Researcher: This site on a bacterial PIN domain-containing protein mixes exposed hydrophobic side chains with charged and polar groups. A binder has to cover the former without burying the latter unpartnered.

The target sequence is: MRIYLDLCCFNRPYDDQNQNRIRLETEAKLILQRKIRDGECTLVWSSILDLECSKNPFPERQLAIMQWRTIAAEIIWADEQVIKMASNFMELGIGNYDALHLASAIHGQANLFVSTDDRLLKRMRSVNNVLGMLPGEALAFVEKWYEN

The starting minibinder, 67 residues long, is: SYEPLIEPAVEMRDKAKQRVVELKAELAAVGGDDPAIKREIRRFKRPARTFKRIIKRLLREAAEAAQ

Backbone model:
Amino acid sequence: MRIYLDLCCFNRPYDDQNQNRIRLETEAKLILQRKIRDGECTLVWSSILDLECSKNPFPERQLAIMQWRTIAAEIIWADEQVIKMASNFMELGIGNYDALHLASAIHGQANLFVSTDDRLLKRMRSVNNVLGMLPGEALAFVEKWYEN
Amino acid sequence: SYEPLIEPAVEMRDKAKQRVVELKAELAAVGGDDPAIKREIRRFKRPARTFKRIIKRLLREAAEAAQ
């Protein structure tokens, strides 16, 4: 199972954990990351993650997130194909940076695109090359996949 | 429309170029002949060239659409 985590997913542990949804999404994401570290799932990384991580104003958070780059099986550099896909996704109302994340995930042959952004997940429903899911949904999907 | 993709493409180009500058300084500091550093420079130069080509295309297409 090849998994792409978007930036909001990586940042979830730093959000207000007193909110039940945020706490549950943090825990689900951490379990997915353990599966990646253990080799049960494959992480796809990208140059747009590199860019957006570099903008994080908290250096300790930036370093912690960037450690996952070293575990990734593949790092997708945006090329003409990624740019073309991203432009198509923007026609669905997806923002330019999110479109680059989604296009990079598809170019890297990710099965799952995991995000905490409800609007993005709604707008990408018509995209059939990757499954967009919340962290809890993705964890349940991965566990059912390996049951069979 | 490609126009909103120009800014992130420029940012990604500039990040790759900055990494090349840093690696070249590192190479000079060790005497200019380190195969591992030379390989890392090439690894970032290739994406920087690709982004440069993409940016030129995006700018041309934006100009043509505006006529």

Modeller: Two binder helices face that surface. All structures here are computed, so every effect on binding is a prediction rather than a measurement.

Researcher: With that design as the template, what does S1H do? Binder S1, at the N-terminus, only grazes target S87, M90 and E91.

Modeller: Predicted affinity falls. The histidine merely brushes target M90, and such marginal contacts do not explain the loss.

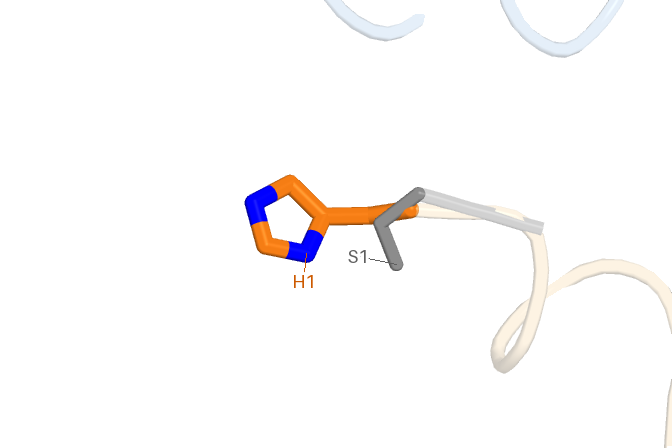
Binder replacement S1H, with the old side chain gray and the new one orange; target residues, blue in close-ups, are too distant to be drawn here. The close-ups each come from a single predicted structure, whose polar contacts are dashed; the description keeps to bonds found in a majority of the models.

Researcher: Binder P47, in helix 2, rests against target W77. What about P47V?

Modeller: Predicted binding is weaker. Valine finds no lasting partner, and binder Y2 and L5 lose contact with target I83 and N96, respectively. Binder R43 now meets W77, but apparently does not compensate.

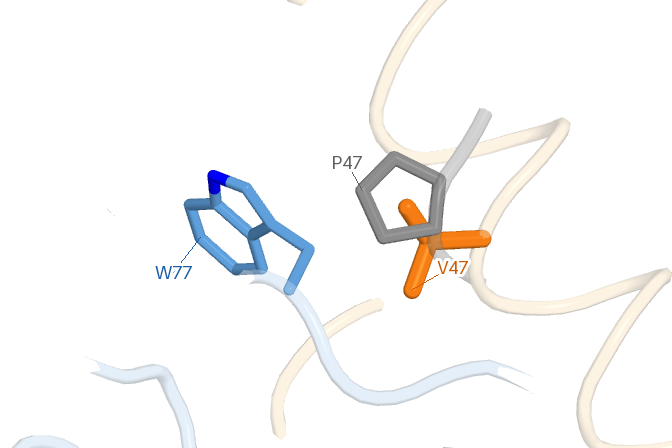
Binder P47V with target W77.

Researcher: In helix 1, binder L5 nestles among target I83, A86, S87, M90, N96 and L100. How does L5V fare?

Modeller: Predicted affinity falls sharply, and the mutant has no reliable bound arrangement. The shorter, beta-branched valine probably cannot fill this largely hydrophobic pocket as leucine does.

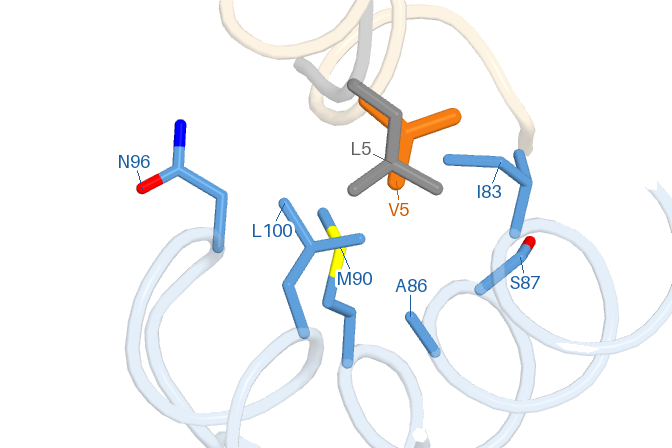
Binder L5V with target I83, A86, S87, M90, N96 and L100.

Researcher: And Y2E? Binder Y2, in the N-terminal loop, lies against target I83 and S87.

Modeller: Predicted binding is much stronger, and this mutant becomes the template. Glutamate keeps only the S87 contact, while binder R57 adds packing to its salt bridge with target E80. A flexible polar residue may suit this edge better than an aromatic ring, though the contacts hardly explain so large a gain.

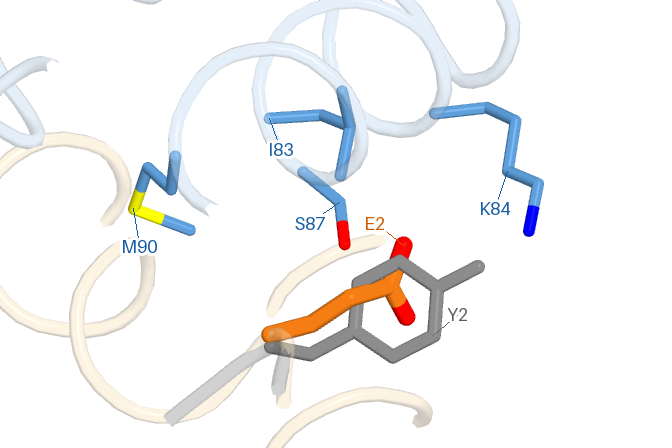
Binder Y2E with target I83, K84, S87 and M90.

Researcher: Consider M12N/R57K. Binder M12, in helix 1, touches target S47, I48, L51 and A78, while R57, in helix 2, pairs with target E80.

Modeller: Together they are predicted to impair binding severely, leaving no trustworthy pose. Short, polar asparagine plausibly suits the hydrophobic patch poorly, but this mutant cannot separate the two replacements.

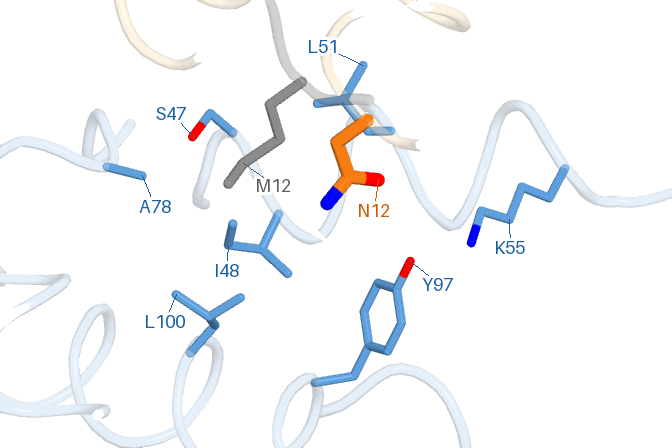
Binder M12N with target S47, I48, L51, A78 and nearby residues.

Researcher: What happens with P4G/K15H, both in helix 1? Binder P4 contacts target M90 and makes a backbone hydrogen bond to target N96. Binder K15 touches target S54.

Modeller: Predicted affinity rises, so both replacements join Y2E in the template. Glycine keeps the hydrogen bond without touching M90, and histidine settles against target D50 and L51. Elsewhere, binder E40 forms a salt bridge with target R69, and binder P8 and R43 reach target N96 and W77, respectively, although binder M12 leaves target A78 and binder F51 leaves W77. The binder may sit slightly differently, and neither replacement can take sole credit.

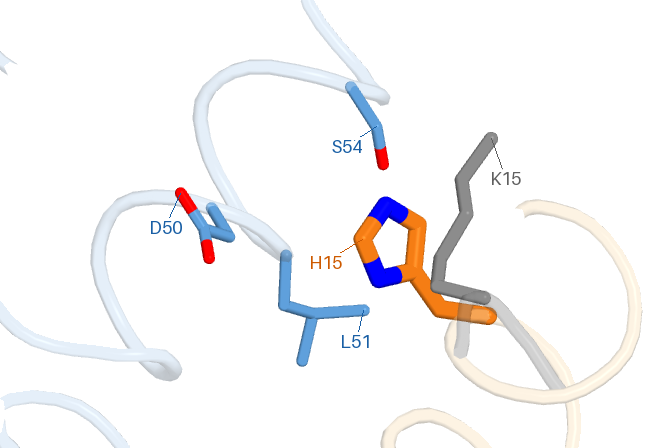
Binder K15H with target D50, L51 and S54.

Researcher: Binder R57 still lies against target E80 and forms a salt bridge with it. What does R57Y do?

Modeller: It is predicted to impair binding. Tyrosine holds no steady contact with the target. Binder R53 takes up a salt bridge with E80, but that seems an inadequate substitute.

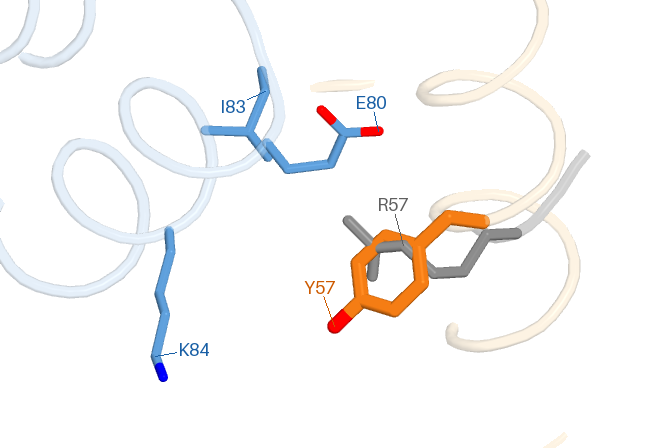
Binder R57Y with target E80, I83 and K84.

Researcher: And R57K on its own, where the arginine pairs with target E80?

Modeller: Predicted binding is weaker than the template's. Lysine keeps the positive charge but has no persistent partner. The pairing probably depends on arginine's reach and its broad, hydrogen-bonding guanidinium group.

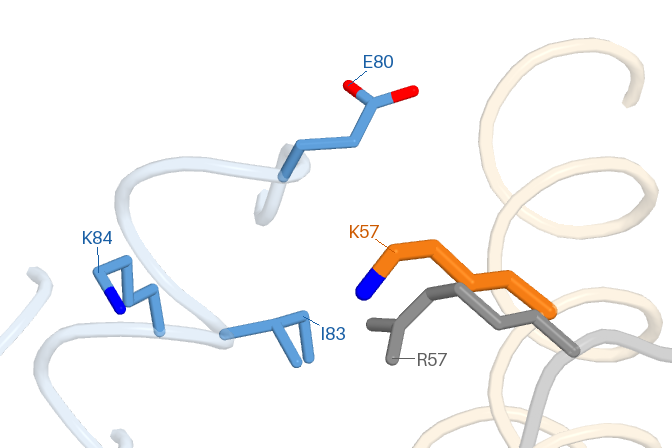
Binder R57K with target E80, I83 and K84.

Researcher: Binder F44, in helix 2, leans on target W77. How does F44N compare?

Modeller: Predicted affinity is essentially unchanged, and the template keeps F44. Asparagine also lies against W77, which suggests that this contact does not require an aromatic ring.

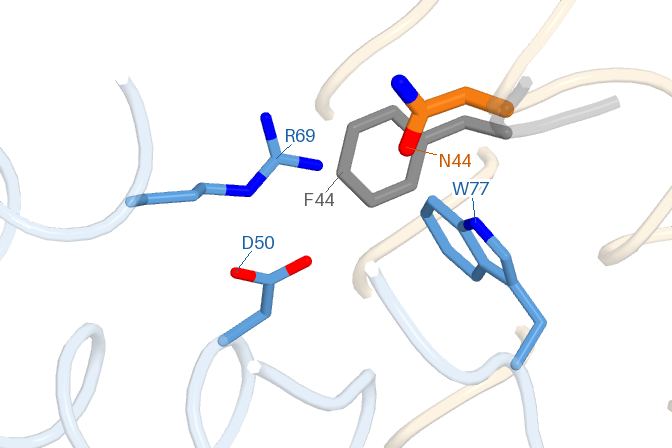
Binder F44N with target D50, R69 and W77.

Researcher: What about G4W? Binder G4 contributes a backbone hydrogen bond to target N96.

Modeller: Predicted affinity falls. Tryptophan keeps that bond and adds contact with target M90, but binder P8, R43 and F51 lose their respective contacts with target N96, W77 and I83. Bulk here may shift the binder at a cost that covering M90 does not repay.

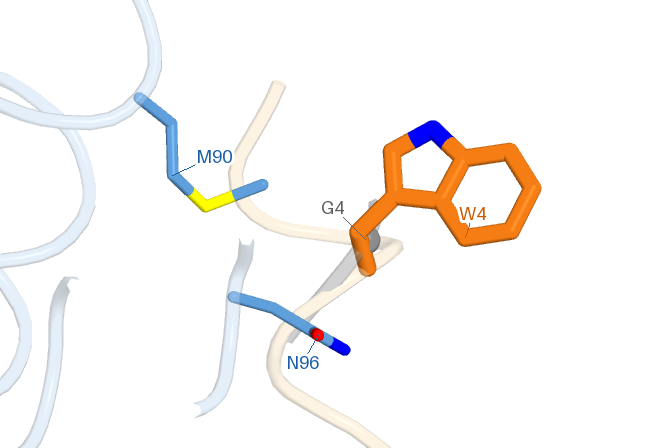
Binder G4W with target M90 and N96.

Researcher: Take P8L/F51M. Binder P8, in helix 1, sits against target N96, Y97 and L100, and binder F51, in helix 2, against target A78 and I83.

Modeller: Predicted binding is far weaker. Leucine retains proline's partners, while methionine keeps only A78. The binder's N-terminal region also loosens: E2 loses target S87, L5 loses target A86, and G4 loses its hydrogen bond. A larger residue at position 8 may wedge that end away, though F51M could contribute.

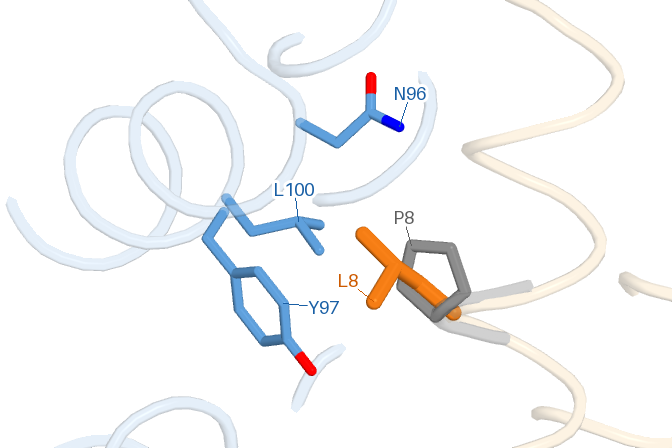
Binder P8L with target N96, Y97 and L100.

Researcher: How about L5Q/F44I? Binder L5 occupies the pocket around target I83, M90 and L100, and binder F44 touches target W77.

Modeller: There is a steep fall in predicted affinity, with no dependable placement of the binder. I suspect the polar glutamine in a hydrophobic pocket, since position 5 is sensitive to valine and position 44 tolerates asparagine. Neither replacement is isolated here, however.

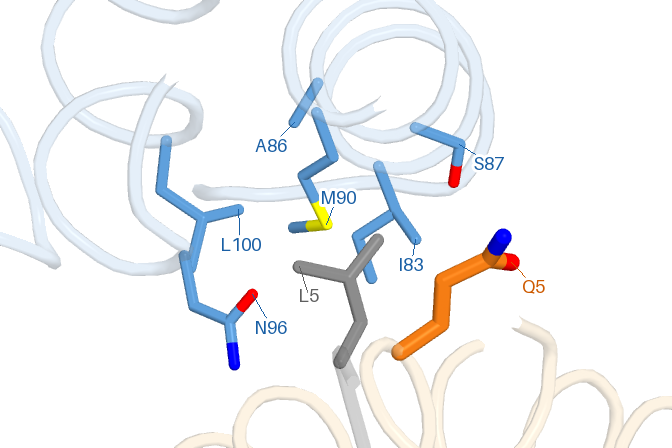
Binder L5Q with target I83, A86, S87, M90, N96 and L100.

Researcher: What does R57H do to the binder position that salt-bridges target E80?

Modeller: Predicted binding weakens. Histidine makes no stable target contact, and binder R53 pairs with E80 instead. Short and mostly neutral, histidine presumably cannot reproduce arginine's combination of charge and geometry, any more than tyrosine or lysine can.

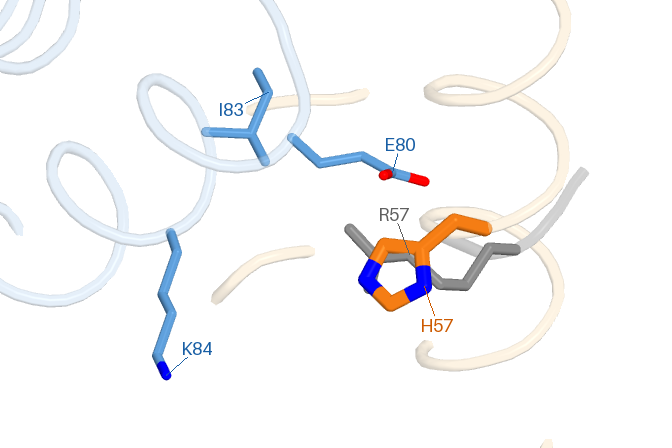
Binder R57H with target E80, I83 and K84.

Researcher: Binder A9, in helix 1, has no consistent contact with the target. And A9L?

Modeller: Predicted binding stays about level, so the template retains alanine. Leucine reaches target I83, but binder F51 loses its own contact there, among other shifts. This looks like an exchange of contacts with no net benefit.

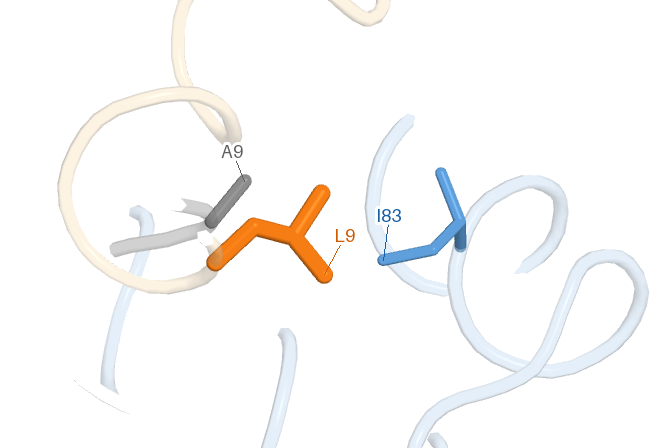
Binder A9L with target I83.

Researcher: In helix 2, binder T50 touches target D79. What follows from T50F?

Modeller: This replacement is predicted to impair binding. Phenylalanine spreads across target A78, D79, E80 and I83, while binder L5 and F51 lose I83 and binder I54 loses D79. The ring probably gains its contacts by displacing well-placed neighbours.

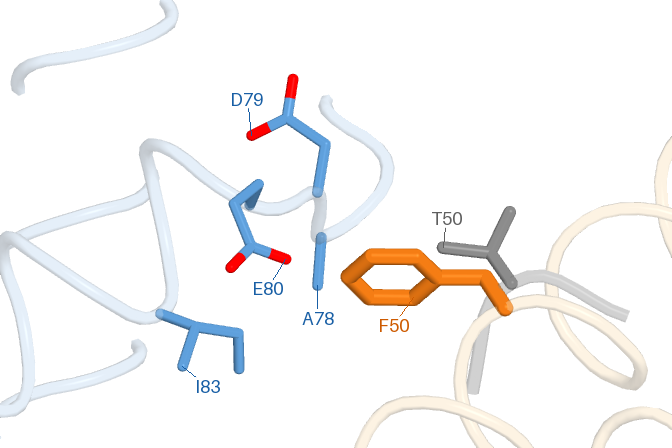
Binder T50F with target A78, D79, E80 and I83.

Researcher: What about P8M, where the binder's proline meets target N96, Y97 and L100?

Modeller: Predicted affinity falls a long way, and no convincing pose emerges from which to read contacts. Taken with P8L/F51M, this suggests that the spot suits a compact proline and accommodates longer hydrophobic side chains poorly.

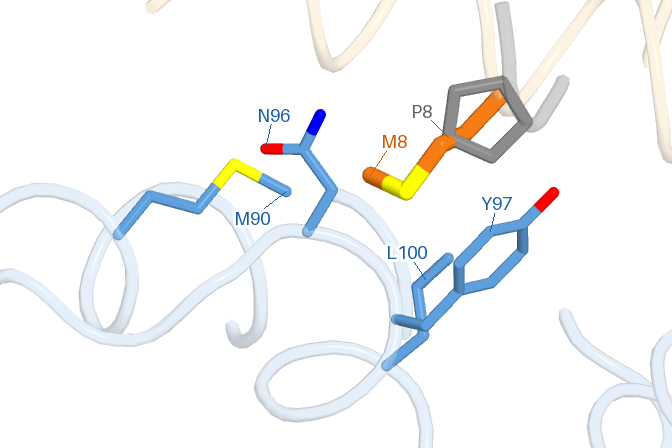
Binder P8M with target M90, N96, Y97 and L100.

Researcher: How does E2Q/F51L fare? Binder E2 touches target S87, and binder F51 touches target A78 and I83.

Modeller: Predicted affinity holds roughly steady, and the template stays as it is. Glutamine keeps the S87 contact, the new leucine only skims A78, and binder M12 picks up target A78 and L100. Position 2 may not need a negative charge, although the two replacements could be offsetting each other.

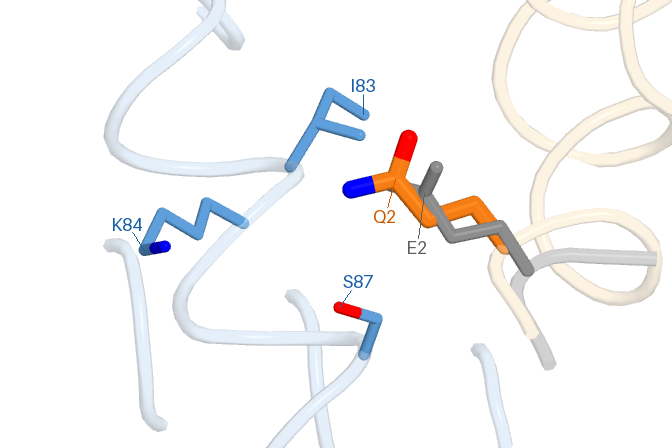
Binder E2Q with target I83, K84 and S87.

Researcher: And P47Q? In the template, binder P47 still rests on target W77.

Modeller: It is predicted to improve binding and is carried forward. Glutamine keeps the W77 contact and adds hydrogen bonds to target S47 and the backbone of target A78. Its length and amide group likely let it satisfy polar groups beside the ring, which neither proline's nor valine's side chain can do.

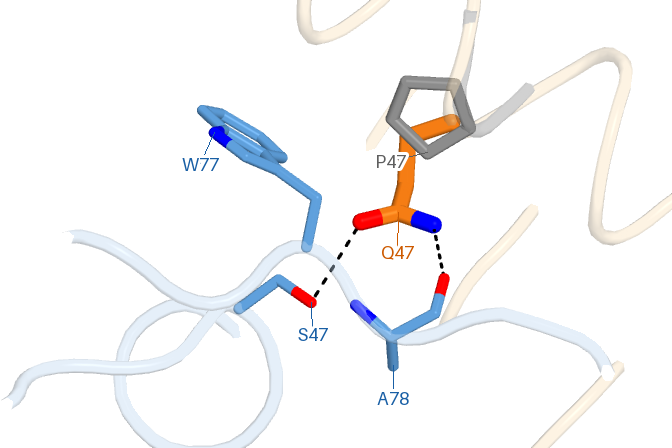
Binder P47Q with target S47, W77 and A78.

Researcher: Which design ranks highest overall?

Modeller: The mutant carrying Y2E/P4G/K15H/P47Q. Its predicted binding is much stronger than the starting design's, and its interface is modelled with confidence.

Its sequence is: SEEGLIEPAVEMRDHAKQRVVELKAELAAVGGDDPAIKREIRRFKRQARTFKRIIKRLLREAAEAAQ

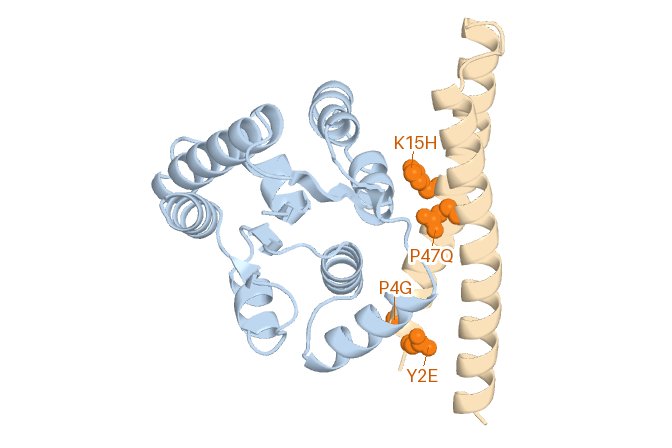
The whole final complex, with the target pale blue, the binder pale orange and side chains that differ from the start as orange spheres.

Researcher: So what does this target want from a binder?

Modeller: On binder helix 1, the predictions favor closely fitted hydrophobic residues: leucine at 5 in the pocket around target I83, M90 and L100, compact proline at 8 against target Y97, and probably methionine at 12 over target I48 and L51. On helix 2, they favor glutamine at 47 for hydrogen bonds beside target W77, and arginine at 57 to pair with target E80.

Around these, they favor glutamate over tyrosine at binder position 2, and glycine at 4 with histidine at 15, judged as a pair. Binder F51 and I54 cover target I83, while binder E11 and E40 form salt bridges with target K55 and R69, though no mutant isolates their contributions. Binder positions 9 and 44 appear more tolerant.

The predictions argue against shorter or polar residues at binder position 5, longer ones at 8, histidine at 1, valine at 47, and even a charge-preserving lysine at 57. They also disfavor large aromatic rings at 4 and 50, where new contacts come with the loss of existing ones.